# A helical minibinder for a PTS EIIA type-2 domain

The binder covers a largely hydrophobic patch formed by a helix of the target, the strands beside it and nearby loops. The target is a PTS EIIA type-2 domain-containing protein from Bacilli, and the binder has 76 residues. All structures and binding outcomes here are computed, not measured.

Target sequence: MNNSQLINKSLIELNVHAQTKNEALREVANIAYNAGRLESGESYLNGMLERENTSTTGFGGGVAIPHAKVDGVLEPTISVIKLKQAVEWNAMDDKPVQLLIALAVPKKQEGTVHLKLLAKLSENLMEEDFVDSLQSANTKEEILKTITSIFK

Starting binder: EFSFEKMEKKVKEFTKNEEAKEVAKRFMKKVKRKIERAEENGEDSEELEEKLMFAFFFFISILKSFFGDDKDEKDQ

Here is the predicted structure of the unmutated complex.
Amino acid sequence: MNNSQLINKSLIELNVHAQTKNEALREVANIAYNAGRLESGESYLNGMLERENTSTTGFGGGVAIPHAKVDGVLEPTISVIKLKQAVEWNAMDDKPVQLLIALAVPKKQEGTVHLKLLAKLSENLMEEDFVDSLQSANTKEEILKTITSIFK
Amino acid sequence: EFSFEKMEKKVKEFTKNEEAKEVAKRFMKKVKRKIERAEENGEDSEELEEKLMFAFFFFISILKSFFGDDKDEKDQ
């Protein structure tokens, strides 16, 4: 269940430059595409942009969870991106976002694996020490370890 | 203002997917538990309650994105 198929170091980038939410989402799509997770980077980017139009994905505490379920995604994927500079996201607490935990799901994905993933992620996002661990991490290895620890 | 009744109603209505409903119910119970424990400990829970209720509805919005399936009338 908990394995590197959902996330690996190629899906983690630190110090990513973006000045706007849309630029940050483009970087998210580029990273997942370059990691071989997308048939179409544009499909995933457009899906995330459409989702942002319905309500913010800015959870608070400097964290956003951009996400989309679209045909251009080849398999369920988690990406973690830390921006070099916090970016406005209309988050629930009105603070800018620096940490992105991005979710990509194929449009025809069935089953419950990503439900369990999402539940575990959401539960841990309510815990300050989990978020602090991601925010203070300085290496891809630290990020990967923290994310995969959710799935014990 | 948010209330536990509104949370329960949202869990029933946001999707037809029964597994997603079960996940949402477990999340709702954890939110309720955290609020109740703060009140039992004599803490001022008003800010915590608002934060946790926003977290609940945020989580539901993500579940709806993945399992709300559809183009039927309820989504439009």
């Amino acid at each position: 269940m908990n394995n590197s198929q959902l996330i690996n170091k190629s899906l983690i980038e630190l110090n990513v430059h973006a000045q706007t939410k849309n630029e940050a989402l483009r970087e998210v799509a580029n990273i997942a595409y370059n990691a071989g997770r997308l048939e179409s980077g544009e499909s995933y980017l457009n899906g995330m942009l459409e989702r942002e139009n319905t309500s913010t994905t800015g959870f608070g505490g400097g964290v956003a969870i951009p996400h989309a379920k679209v045909d251009g995604v080849l398999e369920p994927t988690i990406s973690v991106i830390k921006l070099k500079q916090a970016v406005e996201w209309n988050a629930m607490d009105d603070k800018p976002v620096q940490l992105l935990i991005a979710l990509a799901v194929p449009k025809k994905q069935e089953g419950t694996v990503h439900l369990k993933l999402l539940a575990k992620l959401s539960e841990n996002l309510m815990e300050e020490d989990f978020v602090d661990s991601l925010q203070s991490a300085n290496t891809k290895e630290e990020i990967l370890k923290t994310i995969t620890s959710i799935f014990k | 203002e948010f209330s536990f009744e509104k949370m329960e109603k949202k869990v029933k209505e946001f999707t037809k997917n029964e597994e997603a409903k079960e996940v949402a119910k477990r999340f709702m119970k954890k939110v309720k538990r955290k609020i109740e424990r703060a009140e039992e400990n004599g803490e001022d829970s008003e800010e915590l309650e608002e934060k946790l209720m926003f977290a609940f509805f945020f989580f539901i919005s993500i579940l709806k994105s993945f399992f709300g399936d559809d183009k039927d009338e309820k989504d439009q």

## Round 1

The starting design receives p.Phe54Ile and p.Ile62Lys. Binder Phe54 rests on target Met92, and Ile62 on target Ile65, His67 and Leu118.

The variant is predicted to bind much more weakly, with no reliable placement on the target. Burying a lysine among mostly nonpolar neighbours is a plausible cost, though either mutation could contribute.

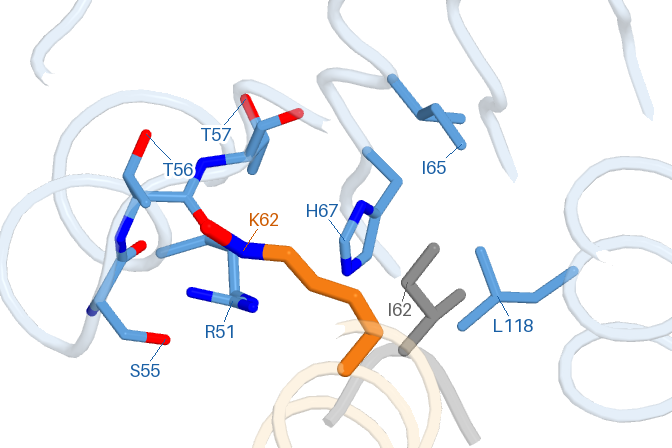
The site of p.Ile62Lys with target Ile65, His67 and Leu118; close-ups show old side chains in gray, new ones in orange and target residues in blue. Each close-up shows one of several predicted models, with close polar atoms joined by dashes; the discussion ignores those that don't recur across predictions.

## Round 2

This round combines p.Phe59Leu, p.Ile62Tyr and p.Phe66Tyr. Binder Phe59 lies on the target helix at Leu118, Ala119 and Ser122, and Ile62 also meets Leu118. Phe66 sits among target His67, Ala68, Lys69, Leu103, Val105 and Leu118, with a backbone hydrogen bond to Lys69.

Much weaker binding is predicted, and the docking becomes uncertain. The tyrosines may crowd the interface or bury unpaired hydroxyls.

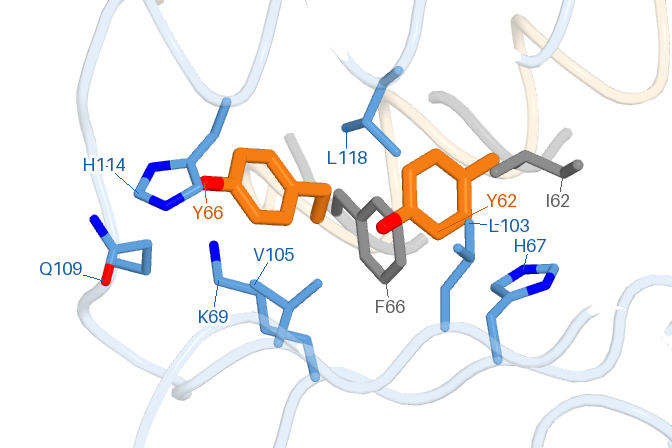
Mutations p.Phe66Tyr and p.Ile62Tyr with target His67, Leu103, Val105 and Leu118.

## Round 3

Here p.Phe54Ile accompanies p.Leu63Glu. Binder Phe54 touches target Met92, while Leu63 contacts target Leu115 and Leu118.

The pair is predicted to bind far more weakly and has no dependable pose. A carboxylate would be poorly solvated against leucines, but its effect is not isolated.

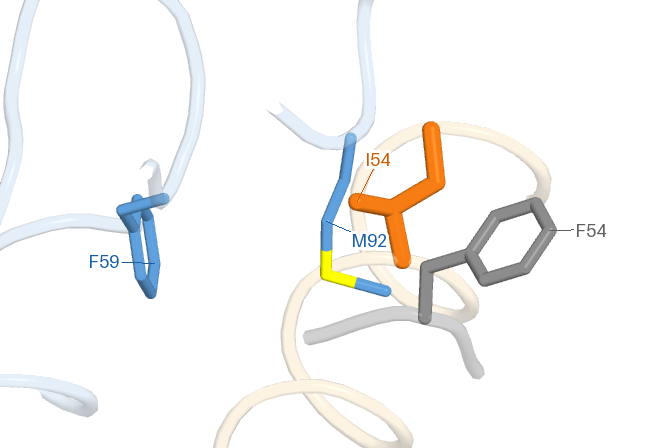
Mutation p.Phe54Ile with target Phe59 and Met92.

## Round 4

The mutations are p.Met53Tyr and p.Ser65Leu. Binder Met53 has no persistent target contact, and Ser65 hydrogen-bonds to target His67.

This design is predicted to bind much more tightly and becomes the running best. Leu65 nestles among target His67, Ala68, Lys69, Leu103 and Val105 and forms a backbone hydrogen bond to Lys69, taking the site Phe66 held. The binder shifts, gaining a salt bridge from its Arg26 to target Glu123 in place of the one from Lys30. Tyr53 makes no steady contact, so leucine filling this pocket is the likelier cause, although the mutations are not tested separately.

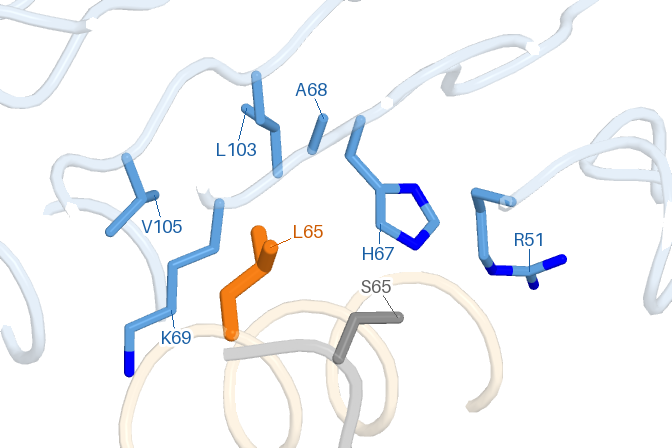
Mutation p.Ser65Leu with target His67, Ala68, Lys69, Leu103 and Val105.

## Round 5

Next come p.Phe57Asn, p.Ile62Val and p.Asp70Pro. In the running best, binder Phe57 touches target Phe59, Ile62 touches target Leu118, and Asp70 lies in a loop with no lasting target contact.

Prediction has the variant binding more tightly, and all three mutations carry forward. Asn57 and Val62 keep their predecessors' partners, and Pro70 stays off the interface. Proline might stiffen the loop, but the contacts do not explain the gain.

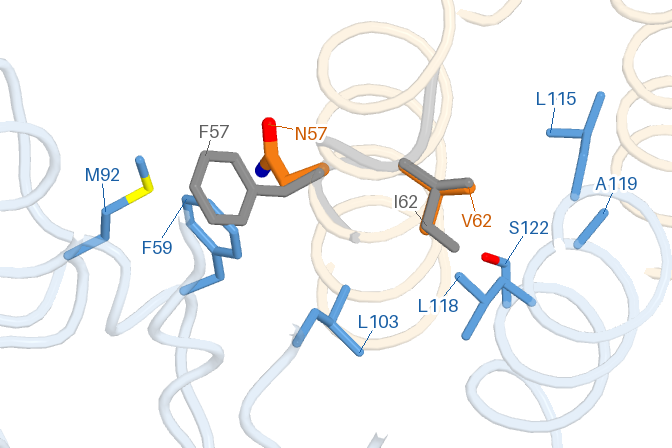
Mutations p.Ile62Val and p.Phe57Asn with target Phe59 and Leu118.

## Round 6

The third helix receives p.Lys51Gln, p.Tyr53Leu and p.Phe54Leu. Binder Lys51 forms a salt bridge with target Glu128, Tyr53 now touches target Met92, and Phe54 meets target Phe59, Val63 and Leu125.

The result is predicted to bind more tightly and takes over as the running best. Gln51 lies against target Met126, Leu53 has no regular partner, and Leu54 retains target Phe59 and Val63. Smaller side chains may let the helix seat better, and the lost salt bridge appears dispensable.

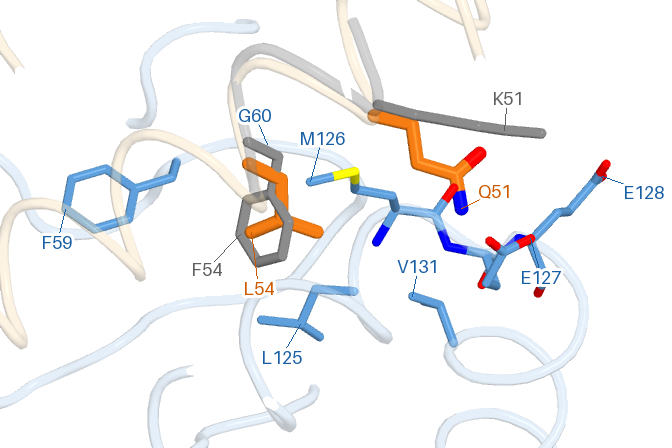
Mutations p.Phe54Leu and p.Lys51Gln with target Phe59, Leu125, Met126 and Glu128.

## Round 7

This variant carries p.Lys6Ala, p.Phe58Arg and p.Asp69Thr. Binder Lys6 and Asp69 have no stable target contacts, whereas Phe58 sits among target Ile65, Leu103, Leu121, Ser122 and Leu125.

It is predicted to bind far more weakly, and no trustworthy complex emerges. Suspicion falls on arginine, which puts a charge where a ring fills a hydrophobic pocket.

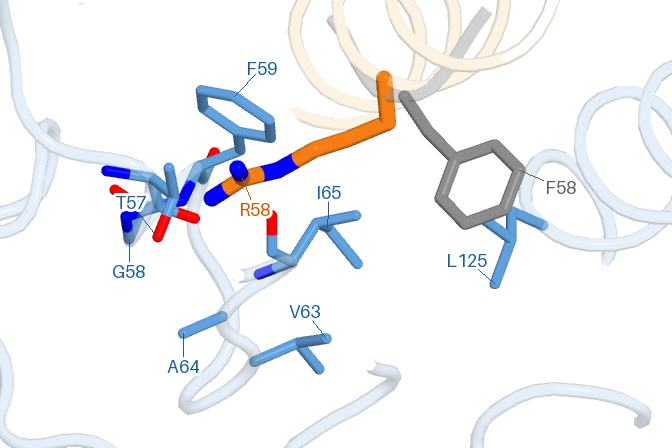
Mutation p.Phe58Arg, overlaid on the earlier design's pose, with target Phe59, Val63, Ile65 and Leu125.

## Round 8

On the second helix, p.Glu22Lys joins p.Phe27His. Binder Glu22 only grazes target Lys116, while Phe27 covers target Ser122, Glu123 and Met126.

The prediction is for much weaker binding, without a well-defined pose. Histidine offers less nonpolar surface than phenylalanine, and the new lysine may repel target Lys116.

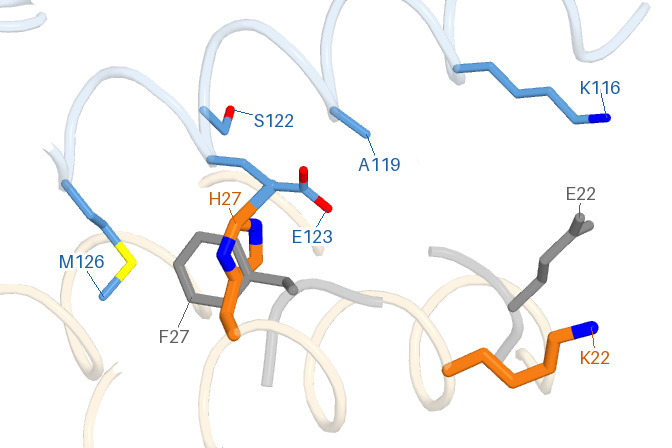
Mutations p.Phe27His and p.Glu22Lys with target Lys116, Ser122, Glu123 and Met126.

## Round 9

Adjacent residues change through p.Phe58Arg, p.Phe59Val and p.Ile60His. Binder Phe58 fills the pocket by target Leu121 and Leu125, Phe59 lies over target Ala119 and Ser122, and Ile60 has no consistent contact.

Together they are predicted to bind much more weakly, leaving the binder's position unresolved. Removing neighbouring rings probably strips away central packing.

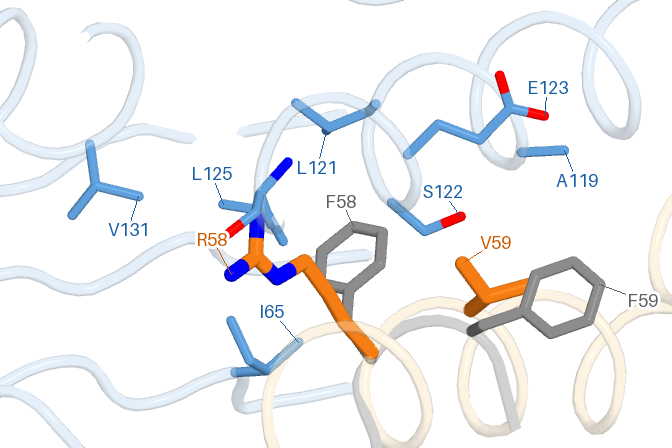
Mutations p.Phe58Arg and p.Phe59Val, overlaid on the earlier design's pose, with target Ile65, Ala119, Ser122 and Leu125.

## Round 10

Now p.Val23Ile is paired with p.Phe58Arg. Binder Val23 contacts target Leu115 and Ala119, and Phe58 occupies its hydrophobic pocket.

Again the design is predicted to bind far more weakly. Ile23 touches target Leu115 and Lys116. Arg58 lies along target Phe59, Ile65 and Leu125 and hydrogen-bonds to the Leu125 backbone, but misses Leu103, Leu121 and Ser122. That bond seems a poor trade for the ring's packing.

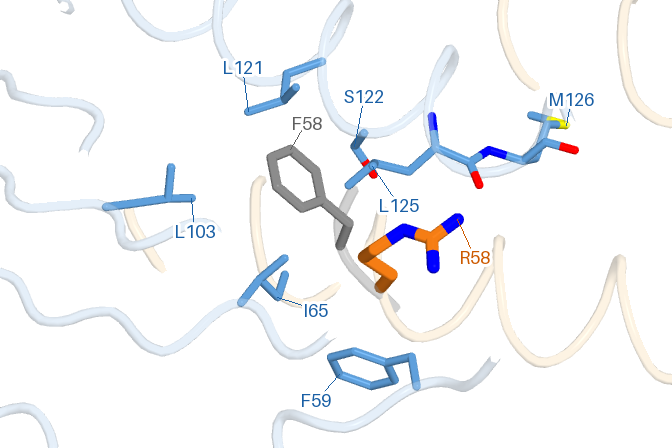
Mutation p.Phe58Arg with target Phe59, Ile65, Leu103, Leu121 and Leu125.

## Round 11

The set is p.Lys30Ala, p.Ala55Lys and p.Phe58Leu. Binder Lys30 touches target Met126 and forms a salt bridge with Glu127. Ala55 faces target Leu125 and Met126, next to the Phe58 pocket.

Far weaker binding is expected. The binder shifts: Ala30 loses contact, Lys55 meets target Phe59 and Met92, and Leu58 meets target Thr57, Phe59, Ile65 and Met92. Lysine may not fit alanine's space, and leucine may underfill the pocket.

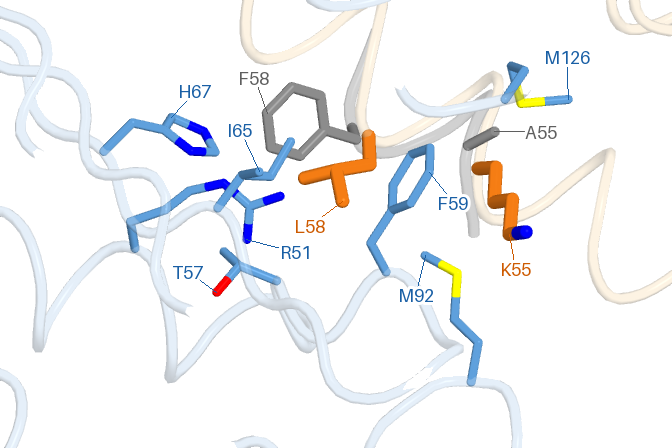
Mutations p.Phe58Leu and p.Ala55Lys, with the old binder overlaid on the new pose, beside target Thr57, Phe59, Ile65 and Met92.

## Round 12

This round introduces p.Glu22Arg, p.Glu47Trp and p.Phe66Leu. Binder Glu22 brushes target Lys116, and Glu47 lies near the like-charged target Glu128. Phe66 contacts target Gln109, His114, Leu115 and Leu118.

The combination is predicted to bind much more weakly. Arg22 and Trp47 find no steady partners, and in a shifted pose Leu66 reaches only target Leu118 and Ala119. The larger ring probably helps hold this end of the binder in place.

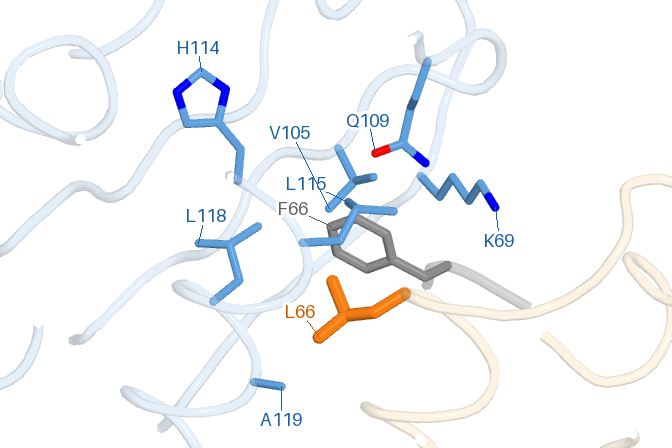
Mutation p.Phe66Leu with target Gln109, His114, Leu115, Leu118 and Ala119.

## Round 13

The running best takes p.Glu22Leu, p.Phe27Ser and p.Ala55Met. Binder Glu22 skims target Lys116, Phe27 spans target Ser122, Glu123 and Met126, and Ala55 adjoins target Leu125 and Met126.

Predicted binding is much weaker, with no convincing docking. Serine could leave a gap over the target helix, while methionine could crowd it.

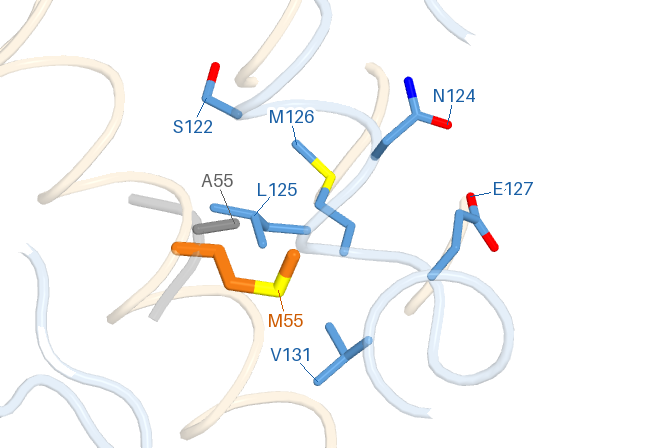
Mutation p.Ala55Met, overlaid on the earlier design's pose, with target Ser122, Leu125 and Met126.

## Round 14

Here the mutations are p.Glu19Asn, p.Gln51Arg and p.Ala55Val. Binder Glu19 hydrogen-bonds to target Thr112, Gln51 touches target Met126, and Ala55 faces target Leu125 and Met126.

This variant is predicted to bind more weakly. Asn19 touches Thr112 without the hydrogen bond, Arg51 moves to target Glu128, and Val55 adds target Phe59. Binder Leu54 and Asn57 lose contacts, suggesting that valine may nudge the helix, though the lost bond could also matter.

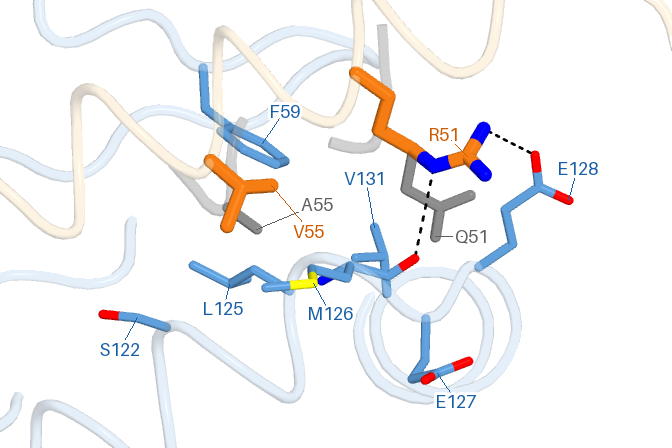
Mutations p.Gln51Arg and p.Ala55Val with target Phe59, Leu125, Met126 and Glu128.

## Round 15

The next variant has p.Arg26Tyr, p.Phe27Tyr and p.Phe59Val. Binder Arg26 forms a salt bridge with target Glu123, while Phe27 and Phe59 both lie against target Ser122.

It is expected to bind far more weakly and cannot be placed reliably. Losing the charge pair, burying a hydroxyl and removing a ring could each contribute.

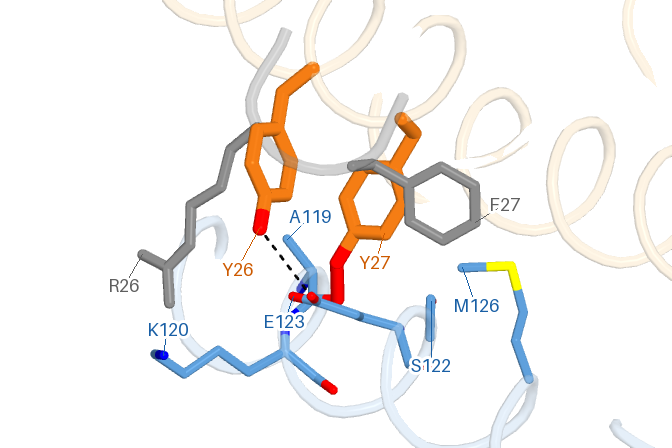
Mutations p.Phe27Tyr and p.Arg26Tyr with target Ser122, Glu123 and Met126.

## Round 16

In this round p.Leu54Ile accompanies p.Phe58Arg. Binder Leu54 touches target Phe59 and Val63, and Phe58 reaches in to target Leu103 and Leu121.

The pair is predicted to bind more weakly. Ile54 meets target Phe59 and Gly60, and Arg58 hydrogen-bonds to the backbones of target Gly60 and Leu125 while again missing Leu103 and Leu121. The added bond may explain why the loss is milder than in round 10, but the accompanying mutation differs too.

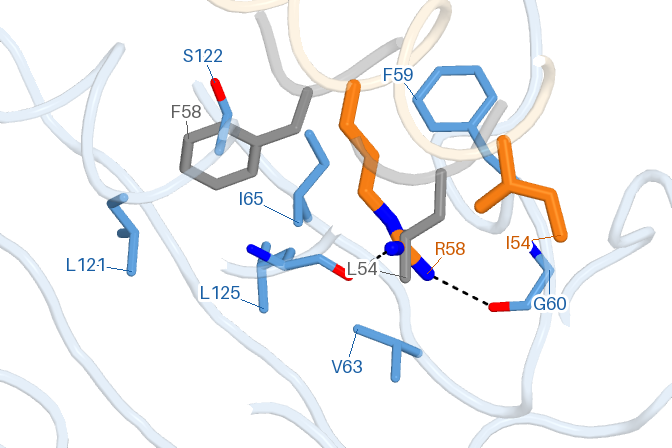
Mutations p.Phe58Arg and p.Leu54Ile with target Phe59, Gly60, Ile65 and Leu125.

## Round 17

This design combines p.Phe27His, p.Leu54Ile and p.Ser61Thr. Binder Phe27 covers target Ser122, Glu123 and Met126, Leu54 meets target Phe59 and Val63, and Ser61 touches target His67.

The prediction is that it binds much more weakly, with an uncertain pose. The resemblance to round 8 implicates the histidine, although two new β-branched residues may also strain the third helix.

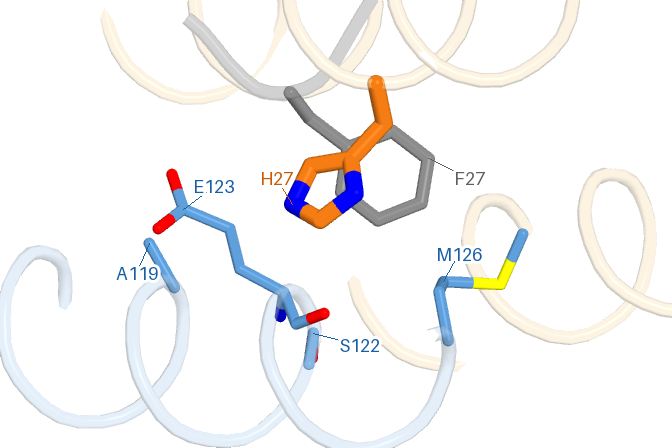
Mutation p.Phe27His with target Ala119, Ser122, Glu123 and Met126.

## Round 18

The mutations are p.Phe27Gly, p.Leu54Tyr and p.Leu63Tyr. Binder Phe27 lies on the target helix, Leu54 contacts target Phe59 and Val63, and Leu63 only skirts target Leu115.

Binding is predicted to be far weaker, and no credible arrangement appears. Glycine removes the ring and may destabilize the second helix, while the tyrosines add bulk.

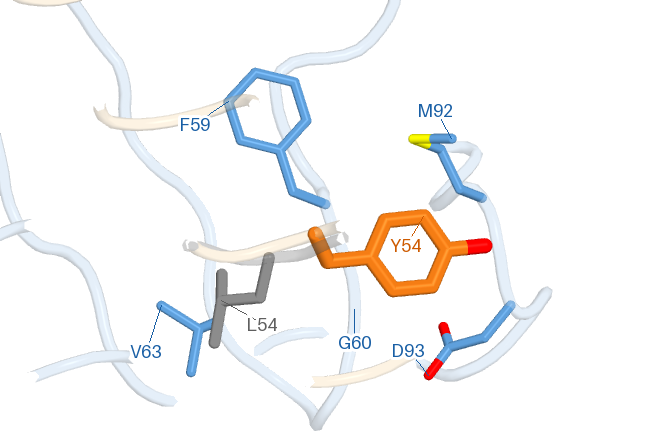
Mutation p.Leu54Tyr, overlaid on the earlier design's pose, with target Phe59, Val63 and Met92.

## The final design

The overall best is the round 6 design, which carries the mutations of rounds 4, 5 and 6. It has a confidently modelled interface and is predicted to bind much more tightly than the start.

Final binder: EFSFEKMEKKVKEFTKNEEAKEVAKRFMKKVKRKIERAEENGEDSEELEEQLLLAFNFFISVLKLFFGDPKDEKDQ

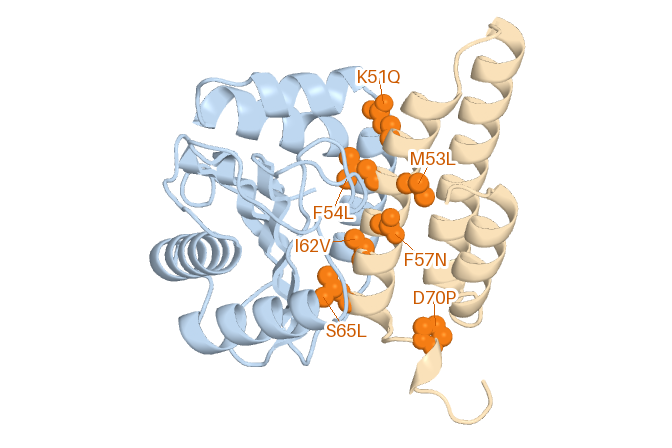
The final complex, with the target in pale blue, the binder in pale orange and side chains that differ from the start as orange spheres.

## What the target wants

The predictions favor hydrophobic anchors on the binder's third helix: Leu65 in the pocket by target His67, Leu103 and Val105, Phe58 by target Ile65, Leu121 and Leu125, and Phe66 by target His114, Leu115 and Leu118. Binder Phe27 and Phe59 cover the target helix around Ser122. Between these anchors, the favored binder residues are compact and nonpolar: Leu54, Ala55 and Val62.

At the rim, the favored design pairs its Arg26 with target Glu123, Lys30 and Lys34 with target Glu127, and Glu19 with target Thr112.

The predictions argue against charges at binder positions 58, 62 and 63, extra bulk at 55, and replacing the phenylalanines at 27, 58, 59 or 66. Because every round changes several residues, these preferences for individual positions remain inferences.